Editing a minibinder against an HD family hydrolase

The starting design is a 63-residue minibinder that rests its first and third helices against an HD family hydrolase.

Target sequence: MSFIQTLSGKHFDYLNAQTDDVDIEDIATALSNICRFAGHLPEFYSVAQHSVLCSQIVPQEYAFEALMHDAAEAYCQDIPAPLKRLLPDYRRIETLVDDLIRSKFGLPLHQSDLVKYADLTMLATERRDLEIDDGTPWLILEGVPASDLIQVVPLRPGQAYGLFMKRFNELSEARQ

Starting binder: DDDDEDEDDSKEKKKLFRIVFKAVEKVRRGQSVDVDEAEEQVAGMSGPNKKKFRKLLKIVLKQ

The predicted pose of the binder on its target:
Amino acid sequence: MSFIQTLSGKHFDYLNAQTDDVDIEDIATALSNICRFAGHLPEFYSVAQHSVLCSQIVPQEYAFEALMHDAAEAYCQDIPAPLKRLLPDYRRIETLVDDLIRSKFGLPLHQSDLVKYADLTMLATERRDLEIDDGTPWLILEGVPASDLIQVVPLRPGQAYGLFMKRFNELSEARQ
Amino acid sequence: DDDDEDEDDSKEKKKLFRIVFKAVEKVRRGQSVDVDEAEEQVAGMSGPNKKKFRKLLKIVLKQ
């Protein structure tokens, strides 16, 4: 068996999962407990909070996609890109999980370029605000200013969970 | 490997998204967006990227 048990009691099988095995509260729970930057931060800062902030800096039509862009990490973790490049089987499975989640929530099959840029903008903003900028230029951030709309103030897991679910409900209602 | 061919388009897209995101910030702060200035900043871009910019700006101004 290649499954994990989620908090809602679902058995998520990485090879055979169906959309009914995916639950937004399980996603929000897991993302709120996953620290960004592989935990190399002076204090906890979650993928859930990052996802909400990404949704706040994009045009409204893209906000739901931005909120959900890292949802597969609820099942796959937030693995650094250098490590993923060494793990082709992991990347294949992460893609299957991402495709499943995108199917369930009616998201574009491929991430929009705008949402990719939002992710970079939040990376620049997080670097500014989370005491992780040592002055070394990051090539990926060239030409990408930090947001003037957002200041990152890390939230505890429970606070991030609540923020994520509130944003999800707001954006889901707007799409109806 | 096609990454080099995409590098100039990637830089052009970063610029157009920067302009769009600044417009989002202004709208969220209740400020007006100077549409003529924004159009001038993208005037030298590829046809597809100018079209993408105009679609995005229309969305931002509608929200």

From helix 1, Phe17 and Phe21 lie against the target's Leu114 and Tyr117, flanked by charged side chains that form salt bridges and backbone hydrogen bonds. Helix 3 reaches the target's Pro59, Glu61 and Tyr62. All structures and outcomes here come from prediction, not from experiment. Each step is compared with the baseline, the best design so far.

1. What happens with L56R, which replaces a helix 3 leucine lying against the target's Tyr62 and Leu114? Computed binding goes down sharply. Arg56 hydrogen-bonds to Tyr62 and still meets Leu114, but binder Lys52 loses its salt bridge to target Asp113. A long, positive side chain may fit poorly here.

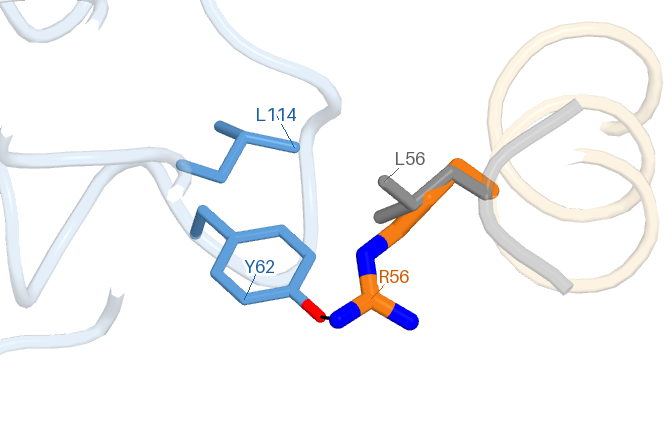
L56R beside target Tyr62 and Leu114, with the old side chain gray, the new one orange and target residues blue. Dashes in these pictures mark polar contacts in a single prediction; the text counts only contacts that most of the models share.

2. In helix 1, Lys22 pairs with target Asp148, while Arg28 touches target Leu149 and hydrogen-bonds to the backbone of Gln56 and Val58. How do K22D and R28H fare together? Computed binding goes down. Asp22 has no lasting partner, and His28 keeps only Leu149. The lost polar links may be responsible, though neither edit is tested alone.

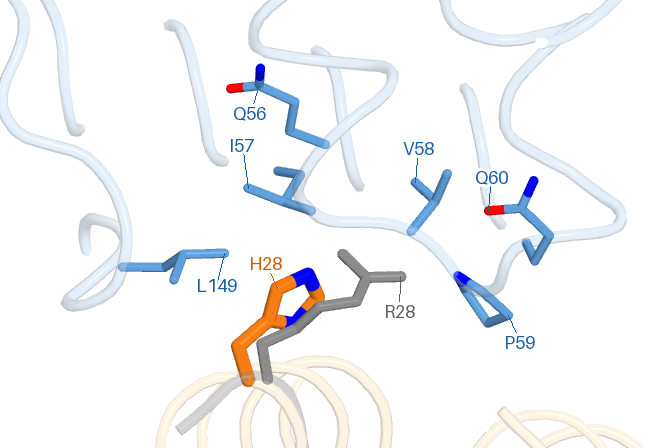
R28H near target Gln56, Val58 and Leu149.

3. Binder Phe21 sits among the target's Ile57, Val58, Leu114, Tyr117 and Ala118. What does F21W do? Computed binding goes down steeply, and the binder can no longer be placed reliably. Tryptophan's double ring is probably too bulky for this site.

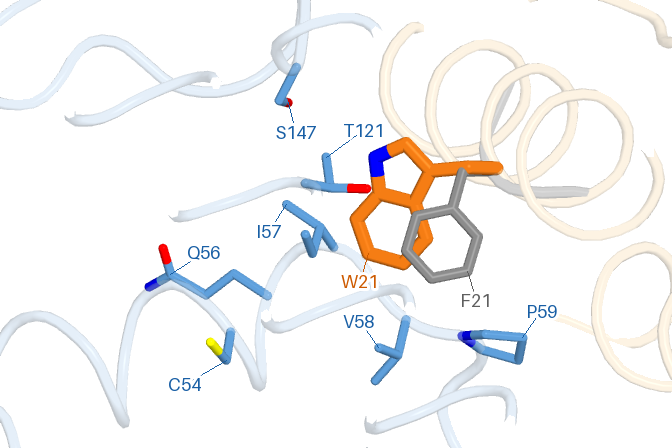
F21W laid onto the earlier pose, near target Ile57, Val58 and Thr121.

4. What follows from F17S, a turn earlier, where the ring covers target Asp113, Leu114 and Tyr117? Computed binding goes down by a large margin. Ser17 reaches only Tyr117, suggesting that a small polar group cannot replace the ring's broad nonpolar surface.

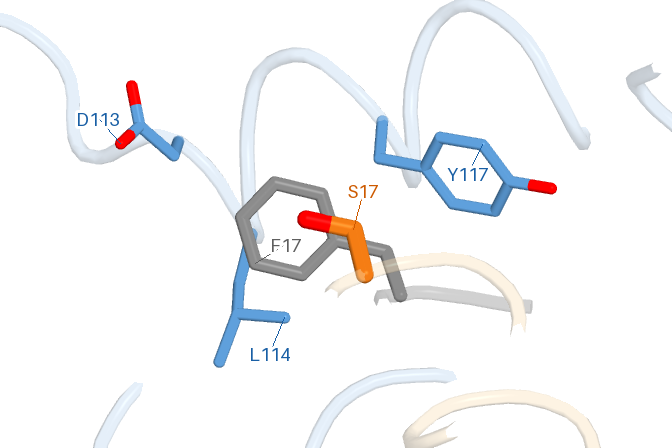
F17S with target Asp113, Leu114 and Tyr117.

5. Does K22R matter, given the lysine's salt bridge to target Asp148? Computed binding stays about the same. Arg22 gives up the bridge and only grazes target Pro145, so that pairing seems dispensable.

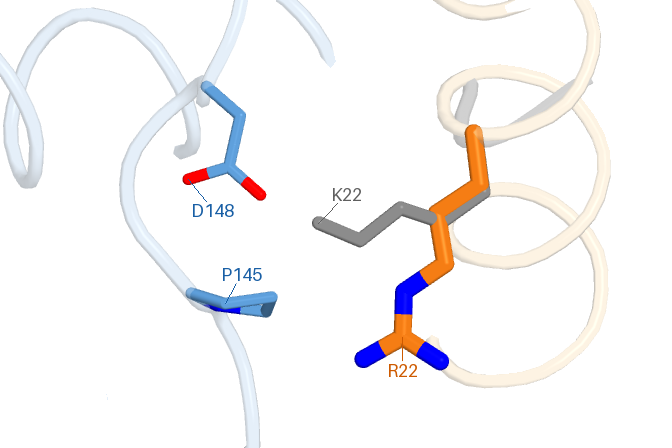
K22R near target Pro145 and Asp148.

6. R28K edits the arginine holding the backbone of target Gln56 and Val58, and K50R edits a helix 3 lysine with no regular target partner. What is their joint effect? Computed binding is essentially unchanged. Lys28 keeps the Gln56 bond and the contact with target Leu149, though it nears the like charge of target Arg167. Arg50 stays uninvolved. Lysine appears to cover enough of arginine's role.

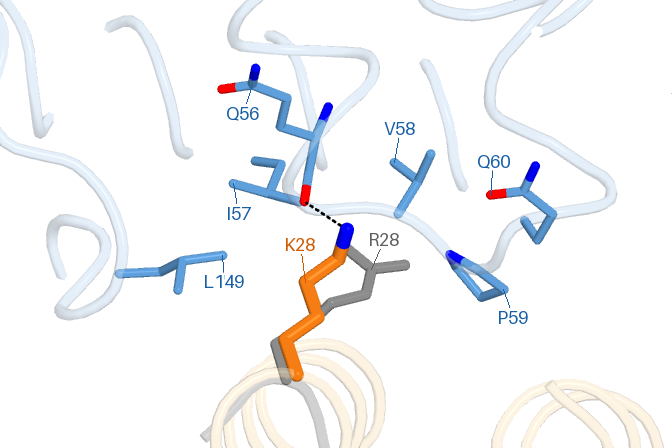
R28K among target Gln56, Val58 and Leu149.

7. What if the same R28K comes with G47E, at a helix 3 glycine outside the interface? Computed binding again holds about level. Lys28 engages target Gln56 and Leu149, and Glu47 finds no partner. The hydrogen bond to target Val58 thus looks optional.

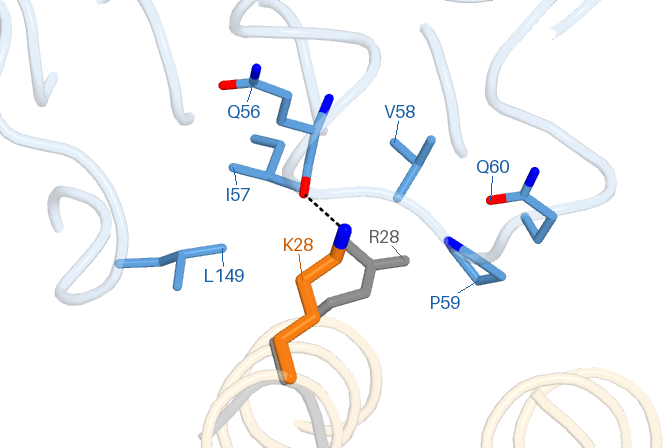
R28K beside target Gln56 through Gln60 and Leu149.

8. How does F17V do, putting valine where the ring meets target Asp113, Leu114 and Tyr117? Computed binding goes down sharply. Val17 retains Leu114 and Tyr117, but both it and binder Lys13 lose hold of Asp113. Being nonpolar is apparently not enough, and the position also needs reach.

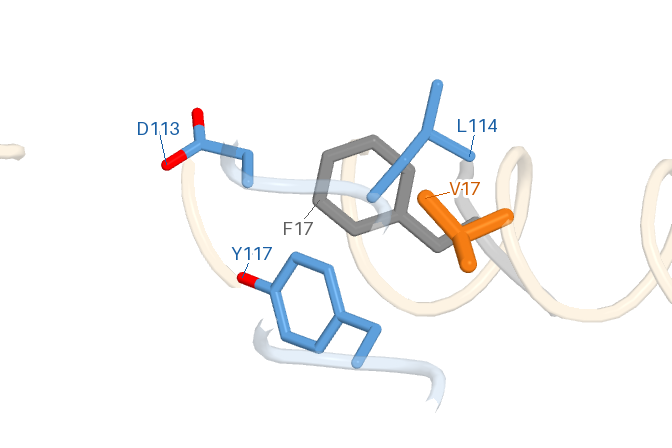
F17V facing target Asp113, Leu114 and Tyr117.

9. Val20 in helix 1 only brushes target Pro59. What comes of V20W? Computed binding goes far down, and the prediction settles on no trustworthy arrangement. There are no contacts to interpret, but the large ring may crowd the interface or the binder's own fold.

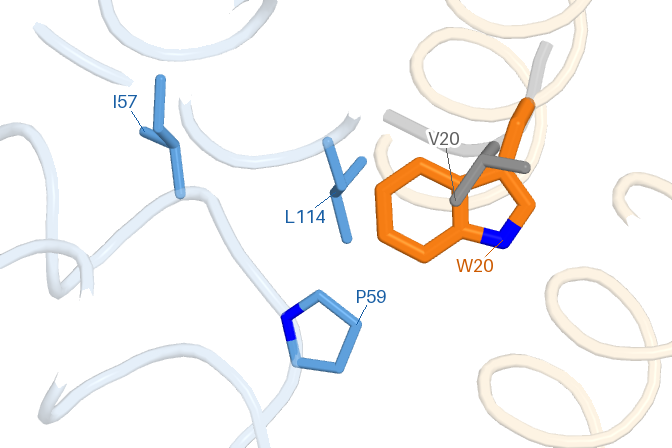
V20W near target Ile57, Pro59 and Leu114.

10. In helix 3, Lys51 has no stable target contact, and Leu56 leans on target Tyr62 and Leu114. What do K51A and L56E bring? Computed binding goes up, and both edits enter the baseline. Ala51 remains off the interface, while Glu56 keeps both neighbours and hydrogen-bonds to Tyr62. Elsewhere, binder Glu5 gains a salt bridge to target Lys116, and binder Phe21 leaves target Ile57 and Val58. Arginine also bonded to Tyr62, so glutamate's charge or shorter length may be what suits the site, although K51A could contribute too.

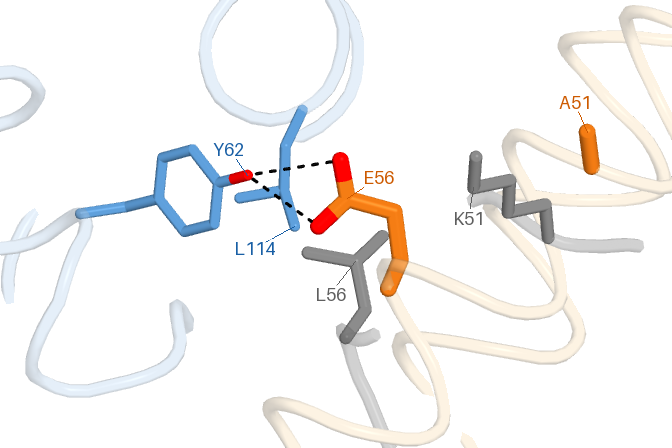
L56E and K51A, with target Tyr62 and Leu114.

11. Binder Glu5 now pairs with target Lys116, and binder Val24 rests on target Pro59. What happens when E5D and V24A shorten both? Computed binding goes down heavily. Neither new residue stays in touch with the target. Lost reach is the likely cause, but the two effects cannot be separated.

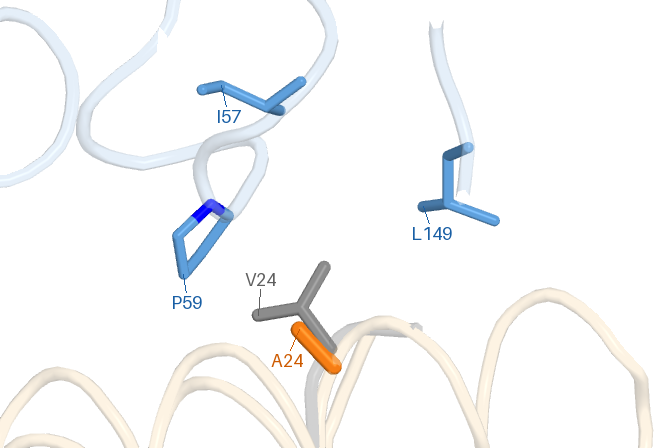
V24A with target Ile57, Pro59 and Leu149.

12. What about D1N, at the binder's tip, where aspartate skims target Lys84? Computed binding hardly moves. Asn1 makes no persistent contact, so this terminal charge probably matters little.

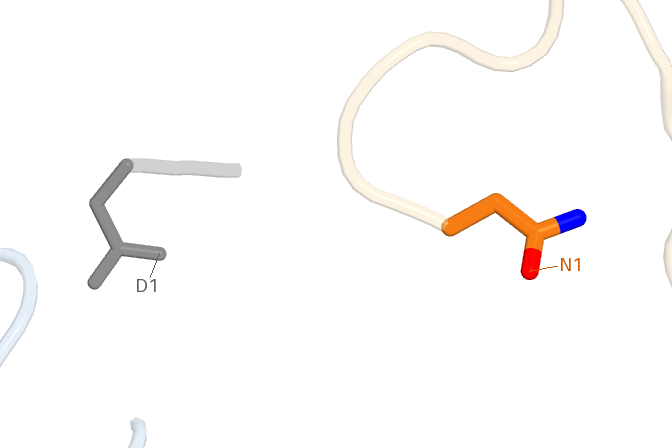
D1N with the old binder laid onto the new pose and no target residue close enough to draw.

13. Lys52 in helix 3 forms a salt bridge with target Asp113. How does K52L fare? Computed binding goes up, and the edit joins the baseline. Leu52 makes only glancing contact with Asp113, so the contacts do not explain the gain. Leucine may steady the helix, while binder Lys13 still supplies Asp113 with a positive partner.

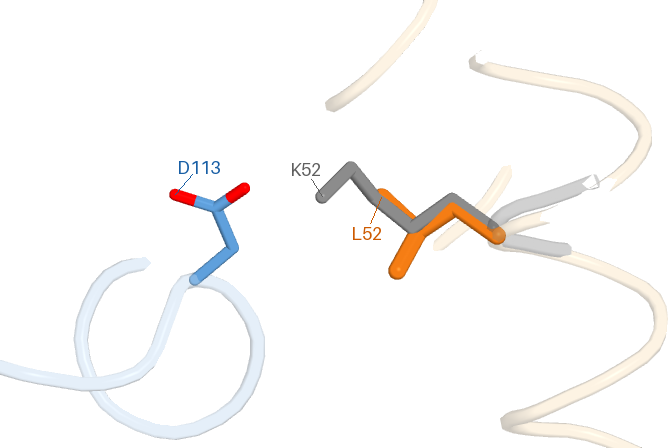
K52L beside target Asp113.

14. In helix 1, Ser10 lightly meets target Tyr117, and Phe17 spans target Asp113, Leu114 and Tyr117. What results from S10G with F17M? Computed binding goes down. Met17 keeps the ring's partners, but the binder's Gly10, Lys13 and Lys14 no longer rest against Tyr117. Flexible methionine may fill the site less well, or glycine may loosen the helix.

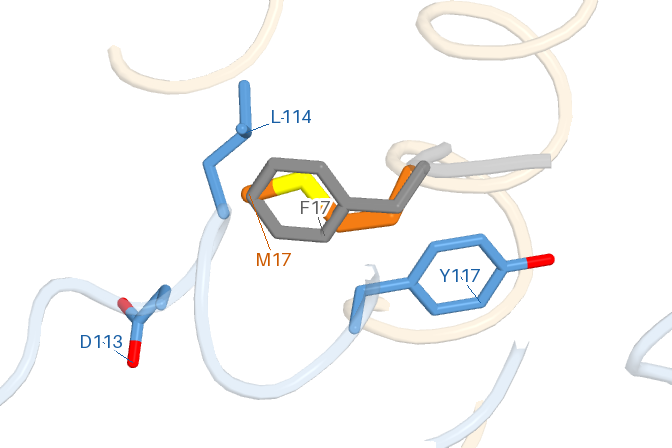
F17M against target Asp113, Leu114 and Tyr117.

15. What does S10K do at that same serine on the edge of target Tyr117? Computed binding remains much as it was. Lys10 has similarly faint contact with the ring, so its charge seems to add little.

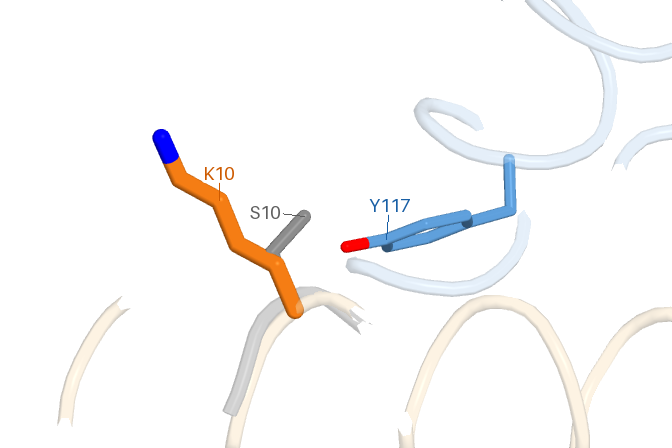
S10K near target Tyr117.

16. Binder Glu25 lies against target Asp148 and Leu149, bonding to the Asp148 backbone despite their like charges, and binder Arg28 bonds to the backbone of target Gln56 and Val58. What is the effect of E25F with R28W? Computed binding goes down steeply. Phe25 meets target Ile57, Ser147 and Leu149, and Trp28 meets Leu149, but those hydrogen bonds vanish. The binder's Lys22 and Arg29 also let go of Asp148. Nonpolar contact apparently cannot replace this polar network, though neither edit is isolated.

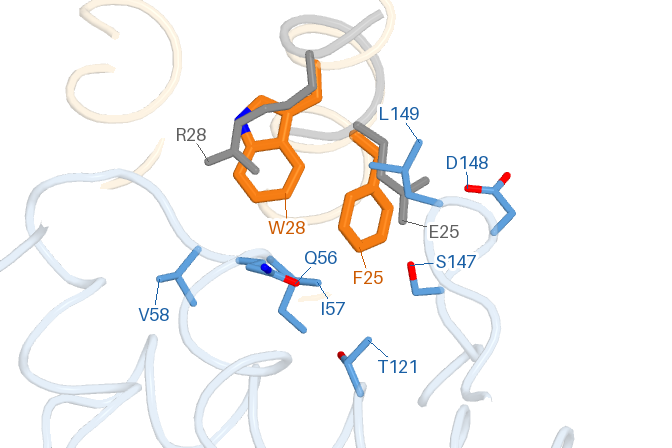
E25F and R28W among target Gln56, Ile57, Val58, Ser147, Asp148 and Leu149.

The best design is the one from step 13, carrying K51A, K52L and L56E. Its computed binding is far above that of the start, and its interface is predicted with confidence.

Final binder: DDDDEDEDDSKEKKKLFRIVFKAVEKVRRGQSVDVDEAEEQVAGMSGPNKALFRKELKIVLKQ

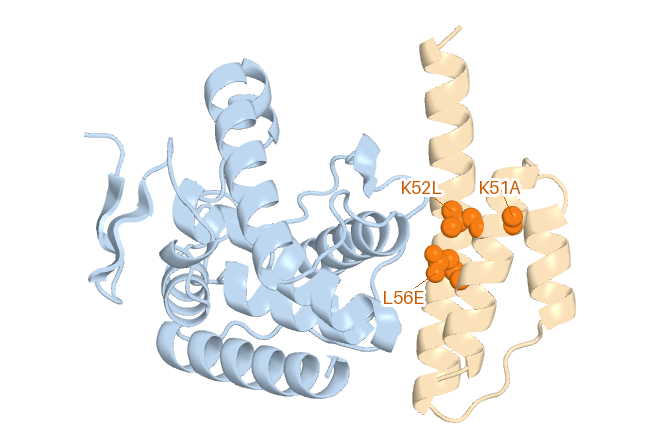
The whole final complex, with the target pale blue, the binder pale orange and the side chains from K51A, K52L and L56E as orange spheres.

The predictions favor a binder with phenylalanine at positions 17 and 21, covering the target's Leu114 and Tyr117. They disfavor small residues at 17 and tryptophan at 20 or 21. Binder Val24 on target Pro59 and binder Glu5 are worth keeping, though the evidence concerns them as a pair.

Around that core, the predictions favor polar side chains that reach the target's backbone, as the binder's Lys14, Glu25 and Arg28 do. Lysine also serves at 28, whereas aromatics at both 25 and 28 are best avoided. On helix 3, they favor leucine over lysine at 52, and glutamate at 56, tested together with Ala51, facing target Tyr62. Arginine at 56 is strongly disfavored. Salt bridges need judging individually, since those from binder positions 22 and 52 can be given up with no predicted loss of binding.